Scientist: The target is a bacterial DUF4276 domain-containing protein.

Target sequence: MSQRRLQITILCEDRQQEVFVRYFLKKRGFTGNIKPIICLQGAGEQLVRDNYPKEVKAYRSKNYLSGMLVVLIDADNGTVENRLRQLNNALIEDSQEPRQPNERIAIFVPKRNIETWVHYLQGETVNETDAYTKFRENEAICKPGVEQLATQCSQGNLDVNTPPSLQAACGELQRLLPLLD

Starting minibinder: MSKKEKKKELKKELKEIAEKLVEALNTDSDDAEDYKDEFFRLFDKYSGLSSISGSIIPNEGGKYQIKFFYD

Here is the predicted structure of the unmutated complex.
């Protein structure tokens, strides 16, 4: 019987989101190749929204499962809850069931953007309404902070000043942990 | 080297690493992460010289591809 690797697909808007999740997952011990579906330039939000139903269908069609789908999409001017609703509505419009609690489908919604989280993890004071500078060509700078976050999420030791959208993301991961063992 | 010649050389390098990355993704090679890092490094350099768009995405058969549109 051949040994199977966990098959992880990241559906995300840009490089910063991909790097963030890849370091997080690796710190959590995922050993498989992490395969991106990502916009190289331009309309990353639209790419995620258009491909979410397709990737959920692909995930659901694999009956012997060692797969996981991780989705990142910024909230921008909206709320985390509105993005989650939008993604579920996209499934319903594609004649699929909404995401189920027992599925290995993680959705992370940075508010305002992923840069809010990265600047916070760098030790900066942030809020969820301002825009923060991108780390173009230096997206990997987030690694130490993301690795610390992965530990803190597991232990329930988030600082009280953690951005609310990041707190929600840790809750999403905690739902997934029993499904990944 | 002129900006036009630098752009042409980067485009060639970008296409070469894209092919390696696609192959690594489709064969579950452990090299995929290193190729992905190099791909994005070259993509960032090229996008500073020219308009480019694209995506990394599987086709209908589940095989990964990298789609580009260059000027």
């Amino acid at each position: 019987m051949s040994q199977r690797r966990l098959q992880i697909t990241i559906l995300c808007e840009d490089r910063q989101q991909e790097v963030f999740v890849r370091y997080f997952l690796k710190k959590r011990g995922f050993t498989g190749n992490i395969k991106p579906i990502i916009c190289l330039q331009g309309a990353g939000e639209q790419l995620v929204r258009d491909n979410y139903p397709k990737e959920v269908k692909a995930y659901r069609s694999k009956n012997y499962l060692s797969g996981m789908l991780v989705v990142l999409i910024d909230a921008d001017n909206g709320t985390v809850e509105n993005r989650l609703r939008q993604l579920n509505n996209a499934l319903i419009e594609d004649s699929q069931e909404p995401r189920q609690p027992n599925e290995r489908i993680a959705i992370f919604v940075p508010k305002r953007n992923i840069e809010t989280w990265v600047h916070y993890l760098q030790g900066e004071t942030v809020n969820e309404t301002d825009a923060y500078t991108k780390f173009r060509e230096n997206e990997a700078i987030c690694k130490p902070g993301v690795e610390q976050l992965a530990t803190q999420c597991s232990q329930g030791n988030l600082d009280v000043n953690t951005p609310p959208s990041l707190q929600a993301a840790c809750g999403e991961l905690q739902r997934l942990l029993p499904l990944l063992d | 080297m002129s900006k036009k010649e630098k752009k042409k050389e980067l485009k060639k390098e970008l296409k070469e690493i894209a092919e390696k990355l696609v192959e690594a993704l489709n064969t579950d090679s452990d090299d995929a992460e290193d190729y992905k890092d190099e791909f994005f490094r070259l993509f960032d350099k090229y996008s500073g010289l020219s308009s480019i768009s694209g995506s990394i995405i599987p086709n209908e058969g589940g095989k990964y591809q990298i789609k580009f549109f260059y000027d």

All structures and binding outcomes here are computed, and none has been measured.

Would a design with S to Y at binder position 29 be preferred for engaging the target?

Colleague: No, predicted binding is about the same. The backbone of loop residue S29 hydrogen-bonds to target N33, whereas Y29 finds no steady partner. Binder D28 also loses its backbone bond to N33, but T27 gains one, which may compensate.

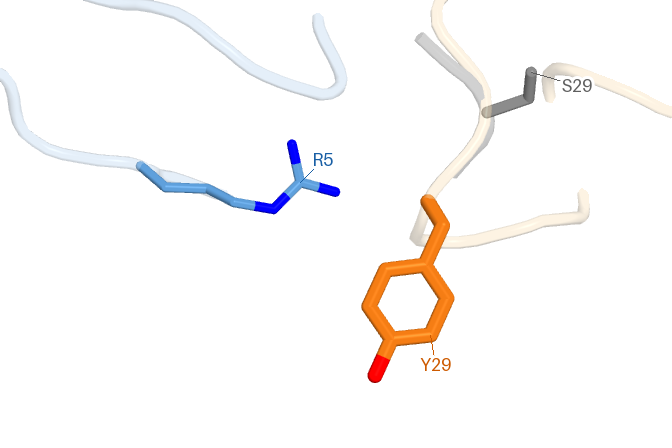
S to Y at position 29 near target R5, with the old binder laid onto the new pose, the old side chain gray, the new one orange and target residues blue. In every panel, a dashed line is a polar contact in that particular model; the description keeps to bonds found in a majority of the models.

Scientist: Is A to M at position 32 worth pursuing?

Colleague: Yes, it is predicted to bind better. A32, in the binder's second helix, only grazes target N33, while methionine packs against it. The longer, flexible side chain probably fills space that alanine leaves open. This becomes the current lead.

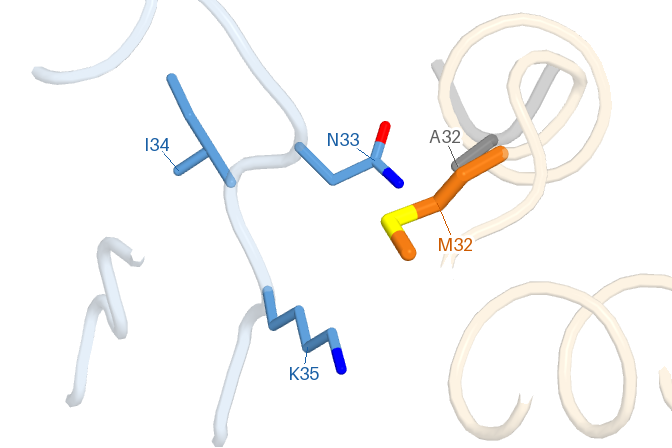
A to M at position 32, with target N33, I34 and K35.

Scientist: Do F to T at position 40, D to E at 44 and F to M at 68 together strengthen or weaken binding?

Colleague: Neither; predicted binding stays about level. T40 keeps the contact with target R15 but gives up I38 and L40, and M68 loses a faint touch on L40. E44, like the aspartate before it, sits near acidic target residues. A new backbone bond from binder G54 to target Q41 may offset the lost packing.

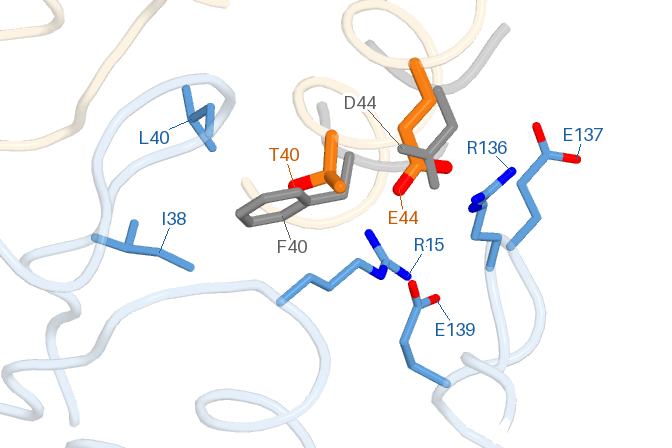
D to E at position 44 and F to T at 40, with target R15, I38, L40, E137 and E139.

Scientist: How would you describe the impact of K to Y at position 36?

Colleague: Negligible, according to the prediction. K36, in the second helix, forms a salt bridge with target E18 but lies close to the positive R22. Tyrosine hydrogen-bonds to E18 and packs on target R15, R22 and P36. Losing both an attraction and a repulsion may roughly balance out.

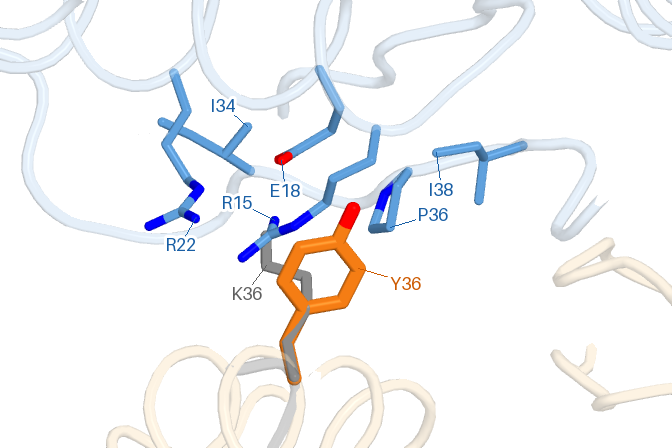
K to Y at position 36, with target R15, E18, R22 and P36.

Scientist: Does Y to E at position 64 improve recognition of the target?

Colleague: No, predicted recognition is far worse. Y64, on the binder's second strand, lies against target K35 and I37. With glutamate, no reliable bound arrangement emerges. Although it could in principle pair with the lysine, it probably cannot replace a broad ring covering nonpolar surface.

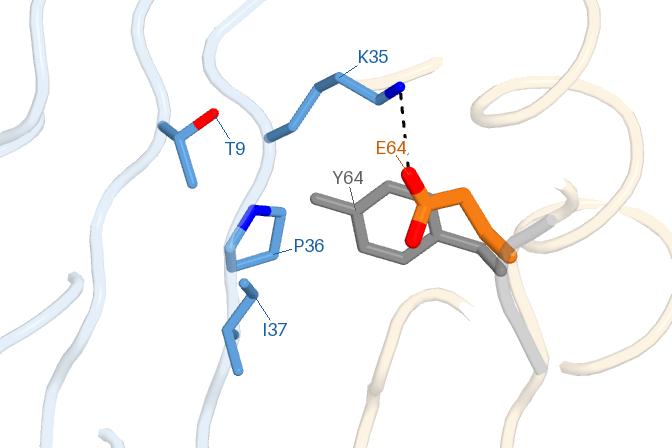
Y to E at position 64, with target K35, P36 and I37.

Scientist: Would E to I at position 33, Y to F at 64 and I to T at 66 be preferred over the current lead?

Colleague: No, the current lead is predicted to bind better. I33 rests against target R22 but cannot form glutamate's salt bridge, and binder D37 loses its own bridge to R22. F64 preserves the packing on target K35 and I37, while T66 drops a marginal contact with L40. The lost charge pairs are plausible causes, but no substitution is isolated.

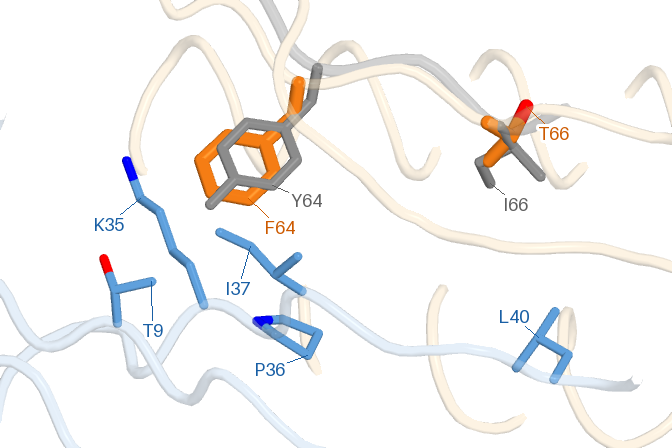
Y to F at position 64 and I to T at 66, with target K35, I37 and L40.

Scientist: Is G to S at position 48 worth pursuing?

Colleague: Not for binding, which is predicted to be unchanged. Neither residue at this spot in the second helix makes steady contact with the target, so the added hydroxyl appears to have little to do.

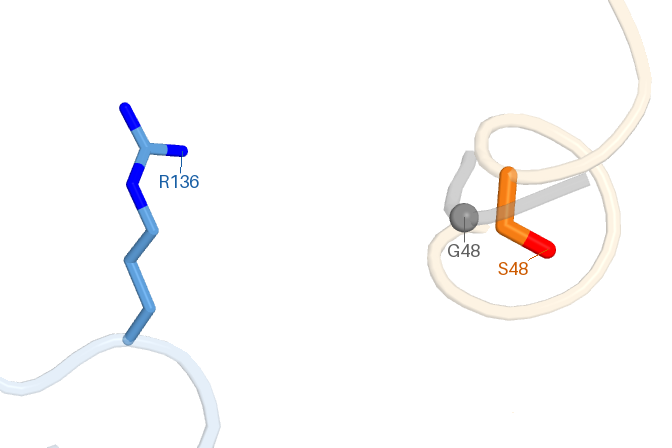
G to S at position 48, with target R136.

Scientist: Is F to H at position 40 predicted to strengthen or weaken binding?

Colleague: Neither. F40 reaches from the second helix to target R15, I38 and L40, and the more polar histidine retains only R15. Binder I56 gains packing on target P36. As with threonine, the nonpolar contacts of F40 seem dispensable in this lead.

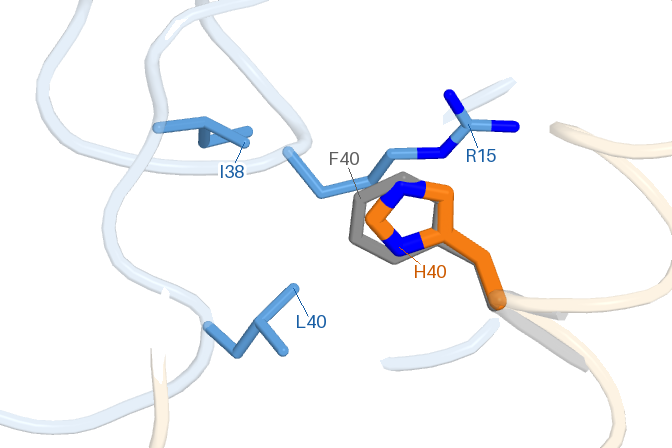
F to H at position 40, with target R15, I38 and L40.

Scientist: What is the impact of D to Y at position 44?

Colleague: Positive, in the prediction. D44, in the second helix, puts a negative charge against target E137 and near E139. Tyrosine packs on R136, E137 and E139 and hydrogen-bonds to E139. It likely helps by replacing repulsion with a broad, neutral contact. This design, carrying M32 and Y44, is now the current lead.

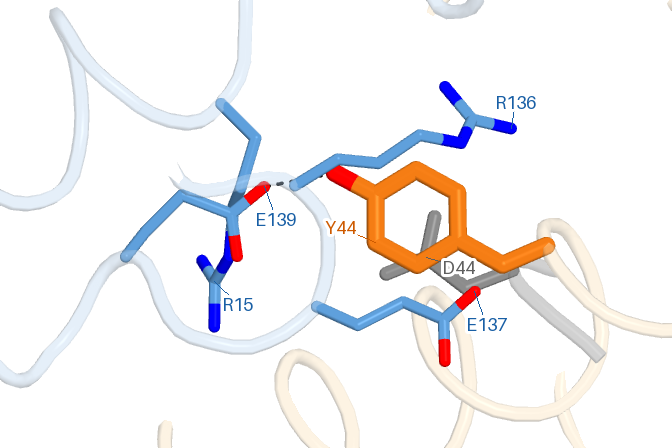
D to Y at position 44, with target R136, E137 and E139.

Scientist: Does S to N at position 53 improve recognition?

Colleague: No, predicted recognition is unaffected. S53, on the first strand, already packs against target Q41. Asparagine adds a hydrogen bond to that residue's backbone, but this may merely replace a bond to water.

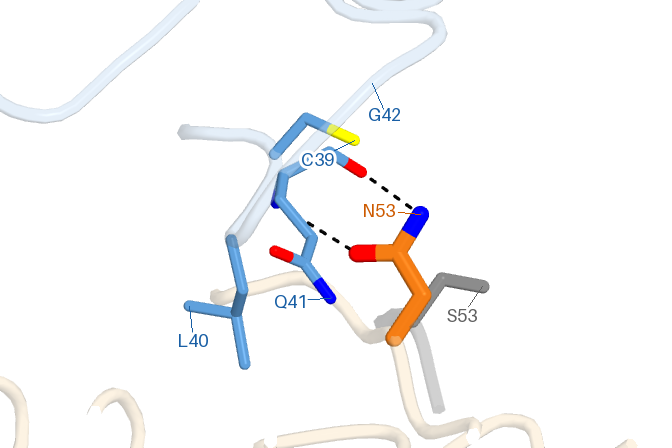
S to N at position 53, with target L40, Q41 and G42.

Scientist: Would F to N at position 40 be preferred over the current lead?

Colleague: No, the current lead has better predicted binding. Asparagine keeps target R15 but loses L40. Binder M32 also slips off target K35, and binder K36 now approaches the like charge of R15 instead of R22. Threonine and histidine lost L40 without penalty in an earlier lead, so that loss alone doesn't explain this result.

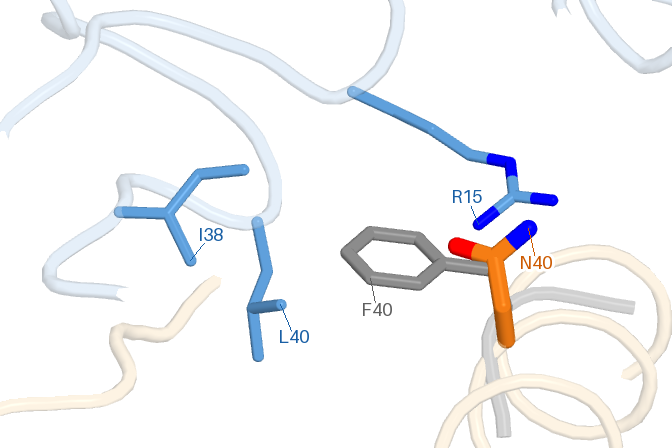
F to N at position 40, with target R15, I38 and L40.

Scientist: Is the combination of F to L at position 39, S to G at 53 and I to R at 66 worth pursuing?

Colleague: No, it is predicted to bind far worse, and no dependable complex emerges. In the current lead, F39 packs on target L40, S53 meets Q41, and I66 just brushes L40. Shrinking the ring, loosening a strand with glycine or placing a charge near nonpolar surface could each hurt, but their effects cannot be separated.

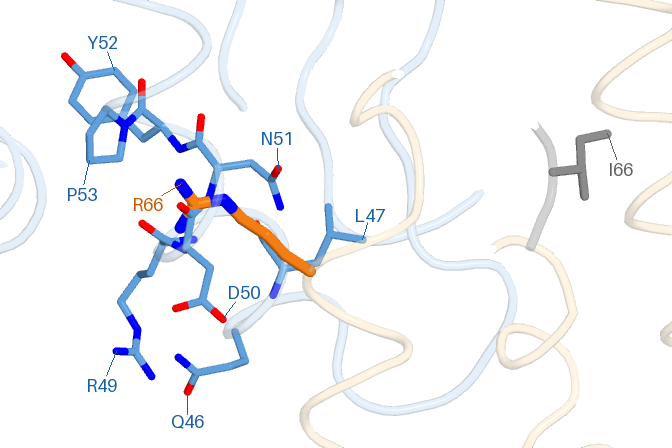
I to R at position 66, with the variant laid onto the earlier design's pose beside target L47, D50 and N51.

Scientist: Do K to L at position 36, S to A at 55 and G to N at 61 strengthen or weaken binding?

Colleague: Together they are predicted to strengthen it. L36 keeps the packing on target P36, shedding both the salt bridge to E18 and the repulsion from R22. A55 skims the target much as serine does, and N61 stays clear. Binder S53 gains a bond to the backbone of target Q41, and binder F68 settles on target L40. Leucine may suit the nonpolar proline, but tyrosine also removed the charge without benefit, and the credit belongs to the set. All three substitutions join the current lead.

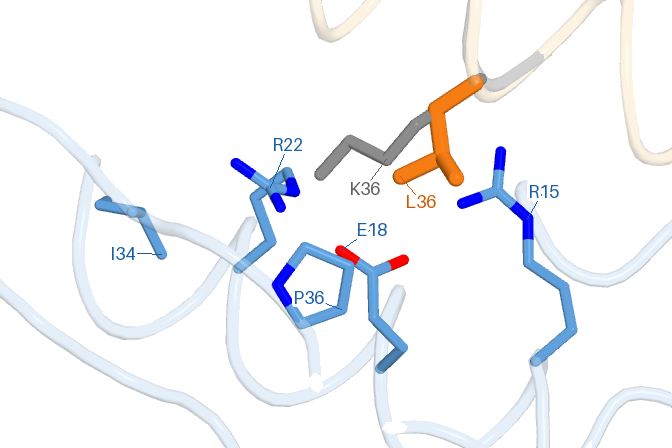
K to L at position 36, with target E18, R22 and P36.

Scientist: What is the impact of E to D at position 33, L to P at 36 and Y to F at 44?

Colleague: Negative, as modelled. The shorter D33 loses the salt bridges to target R22 and K26. Proline at 36 no longer touches target P36 and may distort the helix. F44 lacks the hydroxyl that bonds to target E139. Binder D28 and S47 also lose their links to target K35 and R136, respectively, so the damage may have several sources.

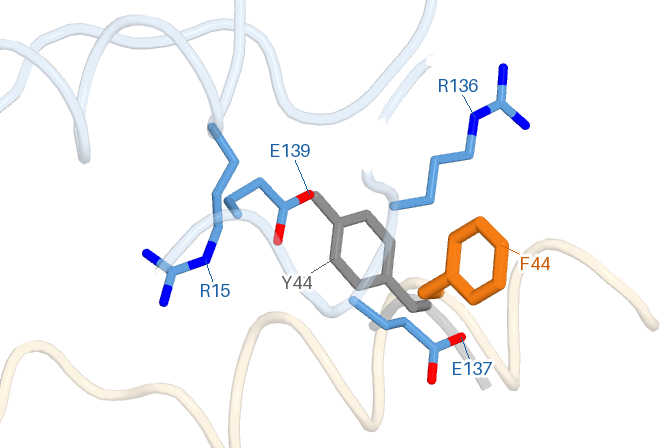
Y to F at position 44, with target R136, E137 and E139.

Scientist: Do D to S at position 28, Y to F at 44 and I to P at 66 improve recognition?

Colleague: No, predicted recognition worsens. In the loop, S28 trades a salt bridge with target K35 for a hydrogen bond to N33. F44 still packs but cannot hydrogen-bond to target E139. P66 may disturb the second strand, and binder F43, I52 and S53 all lose hold of target Q41. Both designs with F44 fare worse, but neither tests it alone.

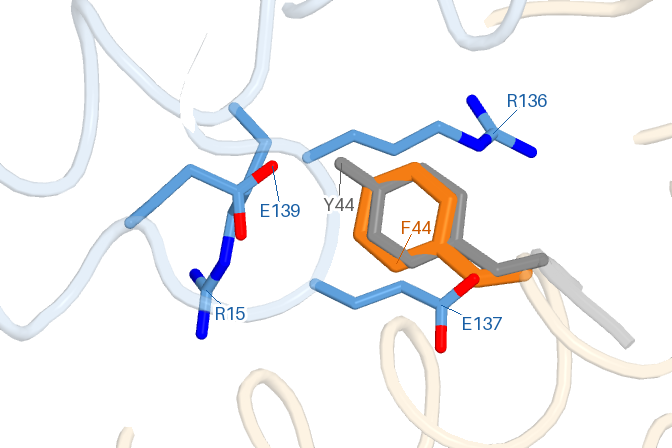
Y to F at position 44, with target R15, R136, E137 and E139.

Scientist: Would K to Q at position 63 be preferred over the current lead?

Colleague: No, neither is predicted to bind better. Although next to Y64 on the second strand, neither side chain steadily touches the target, so the charge seems unimportant.

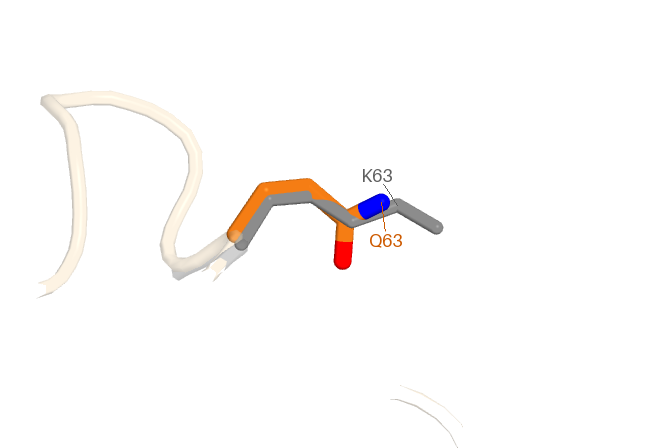
K to Q at position 63, with no target residue close enough to draw.

Scientist: Is I to V at position 57 worth pursuing?

Colleague: Not for binding; the prediction hardly moves. I57, on the first strand, packs against target I37, while the shorter valine only grazes I37 and L47. That extra carbon apparently contributes little.

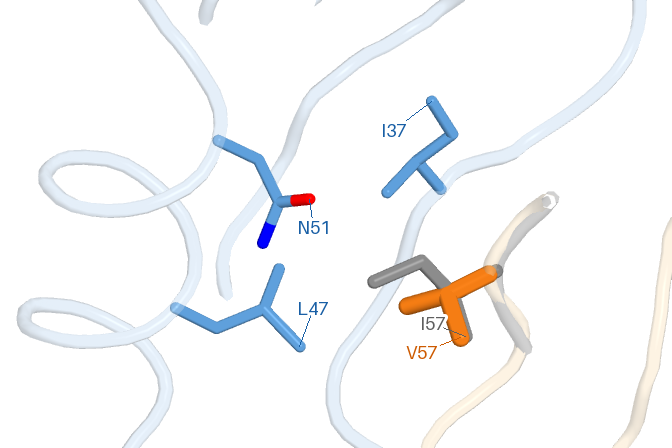
I to V at position 57, with target I37, L47 and N51.

Scientist: Does D to Q at position 71 strengthen or weaken binding?

Colleague: Neither; predicted binding stays about the same. This is the binder's last residue, and it has no lasting target contact, charged or neutral.

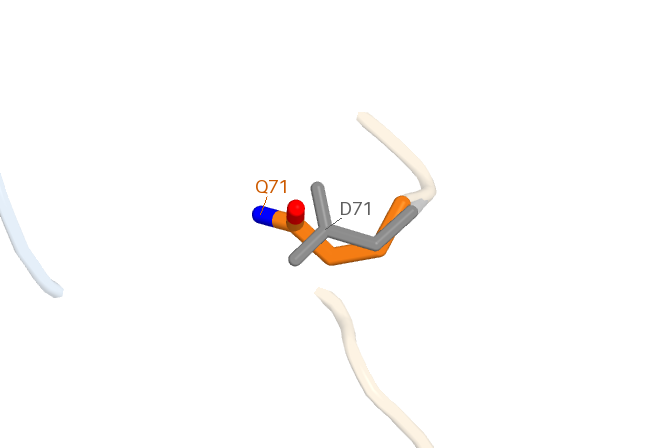
D to Q at position 71, with no target residue close enough to draw.

Scientist: Which design is best overall?

Colleague: The one carrying M32, L36, Y44, A55 and N61. It is predicted to bind far better than the start, with a confidently modelled interface.

Final sequence: MSKKEKKKELKKELKEIAEKLVEALNTDSDDMEDYLDEFFRLFYKYSGLSSISGAIIPNENGKYQIKFFYD

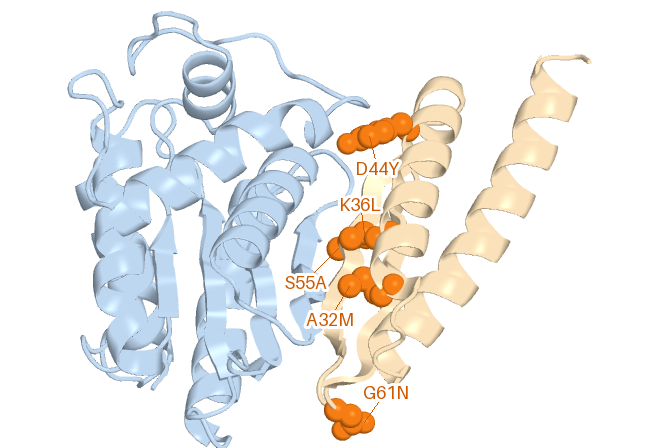
The final complex, with the target pale blue, the binder pale orange and side chains that differ from the start as orange spheres.

Scientist: So what does this target want from a binder?

Colleague: The predictions favor a strand that pairs, through the backbones of binder G54 and I56, with target L40 and I38. Nonpolar side chains surround it: binder F39, F40, F43, I56 and F68 cover target L40, while I57, P58 and Y64 cover target I37. Position 64 appears to need a large ring, whereas 57 accepts valine and 40 tolerates histidine in an earlier lead.

Around that core, the predictions favor methionine at 32 and tyrosine at 44, facing the target's acidic loop region. Leucine at 36 is supported only as part of a set. The best design also keeps acidic D28, E33 and D37 opposite target K35, R22 and K26, and R15, respectively.

The predictions argue against glutamate at 64, asparagine at 40 and an acid at 44. Proline at 36 or 66, replacing I66 and removing the salt bridges of E33 also look risky, though each appears only in combinations. Substitutions at 48, 63 and 71, which make no steady target contact, bring no predicted gain.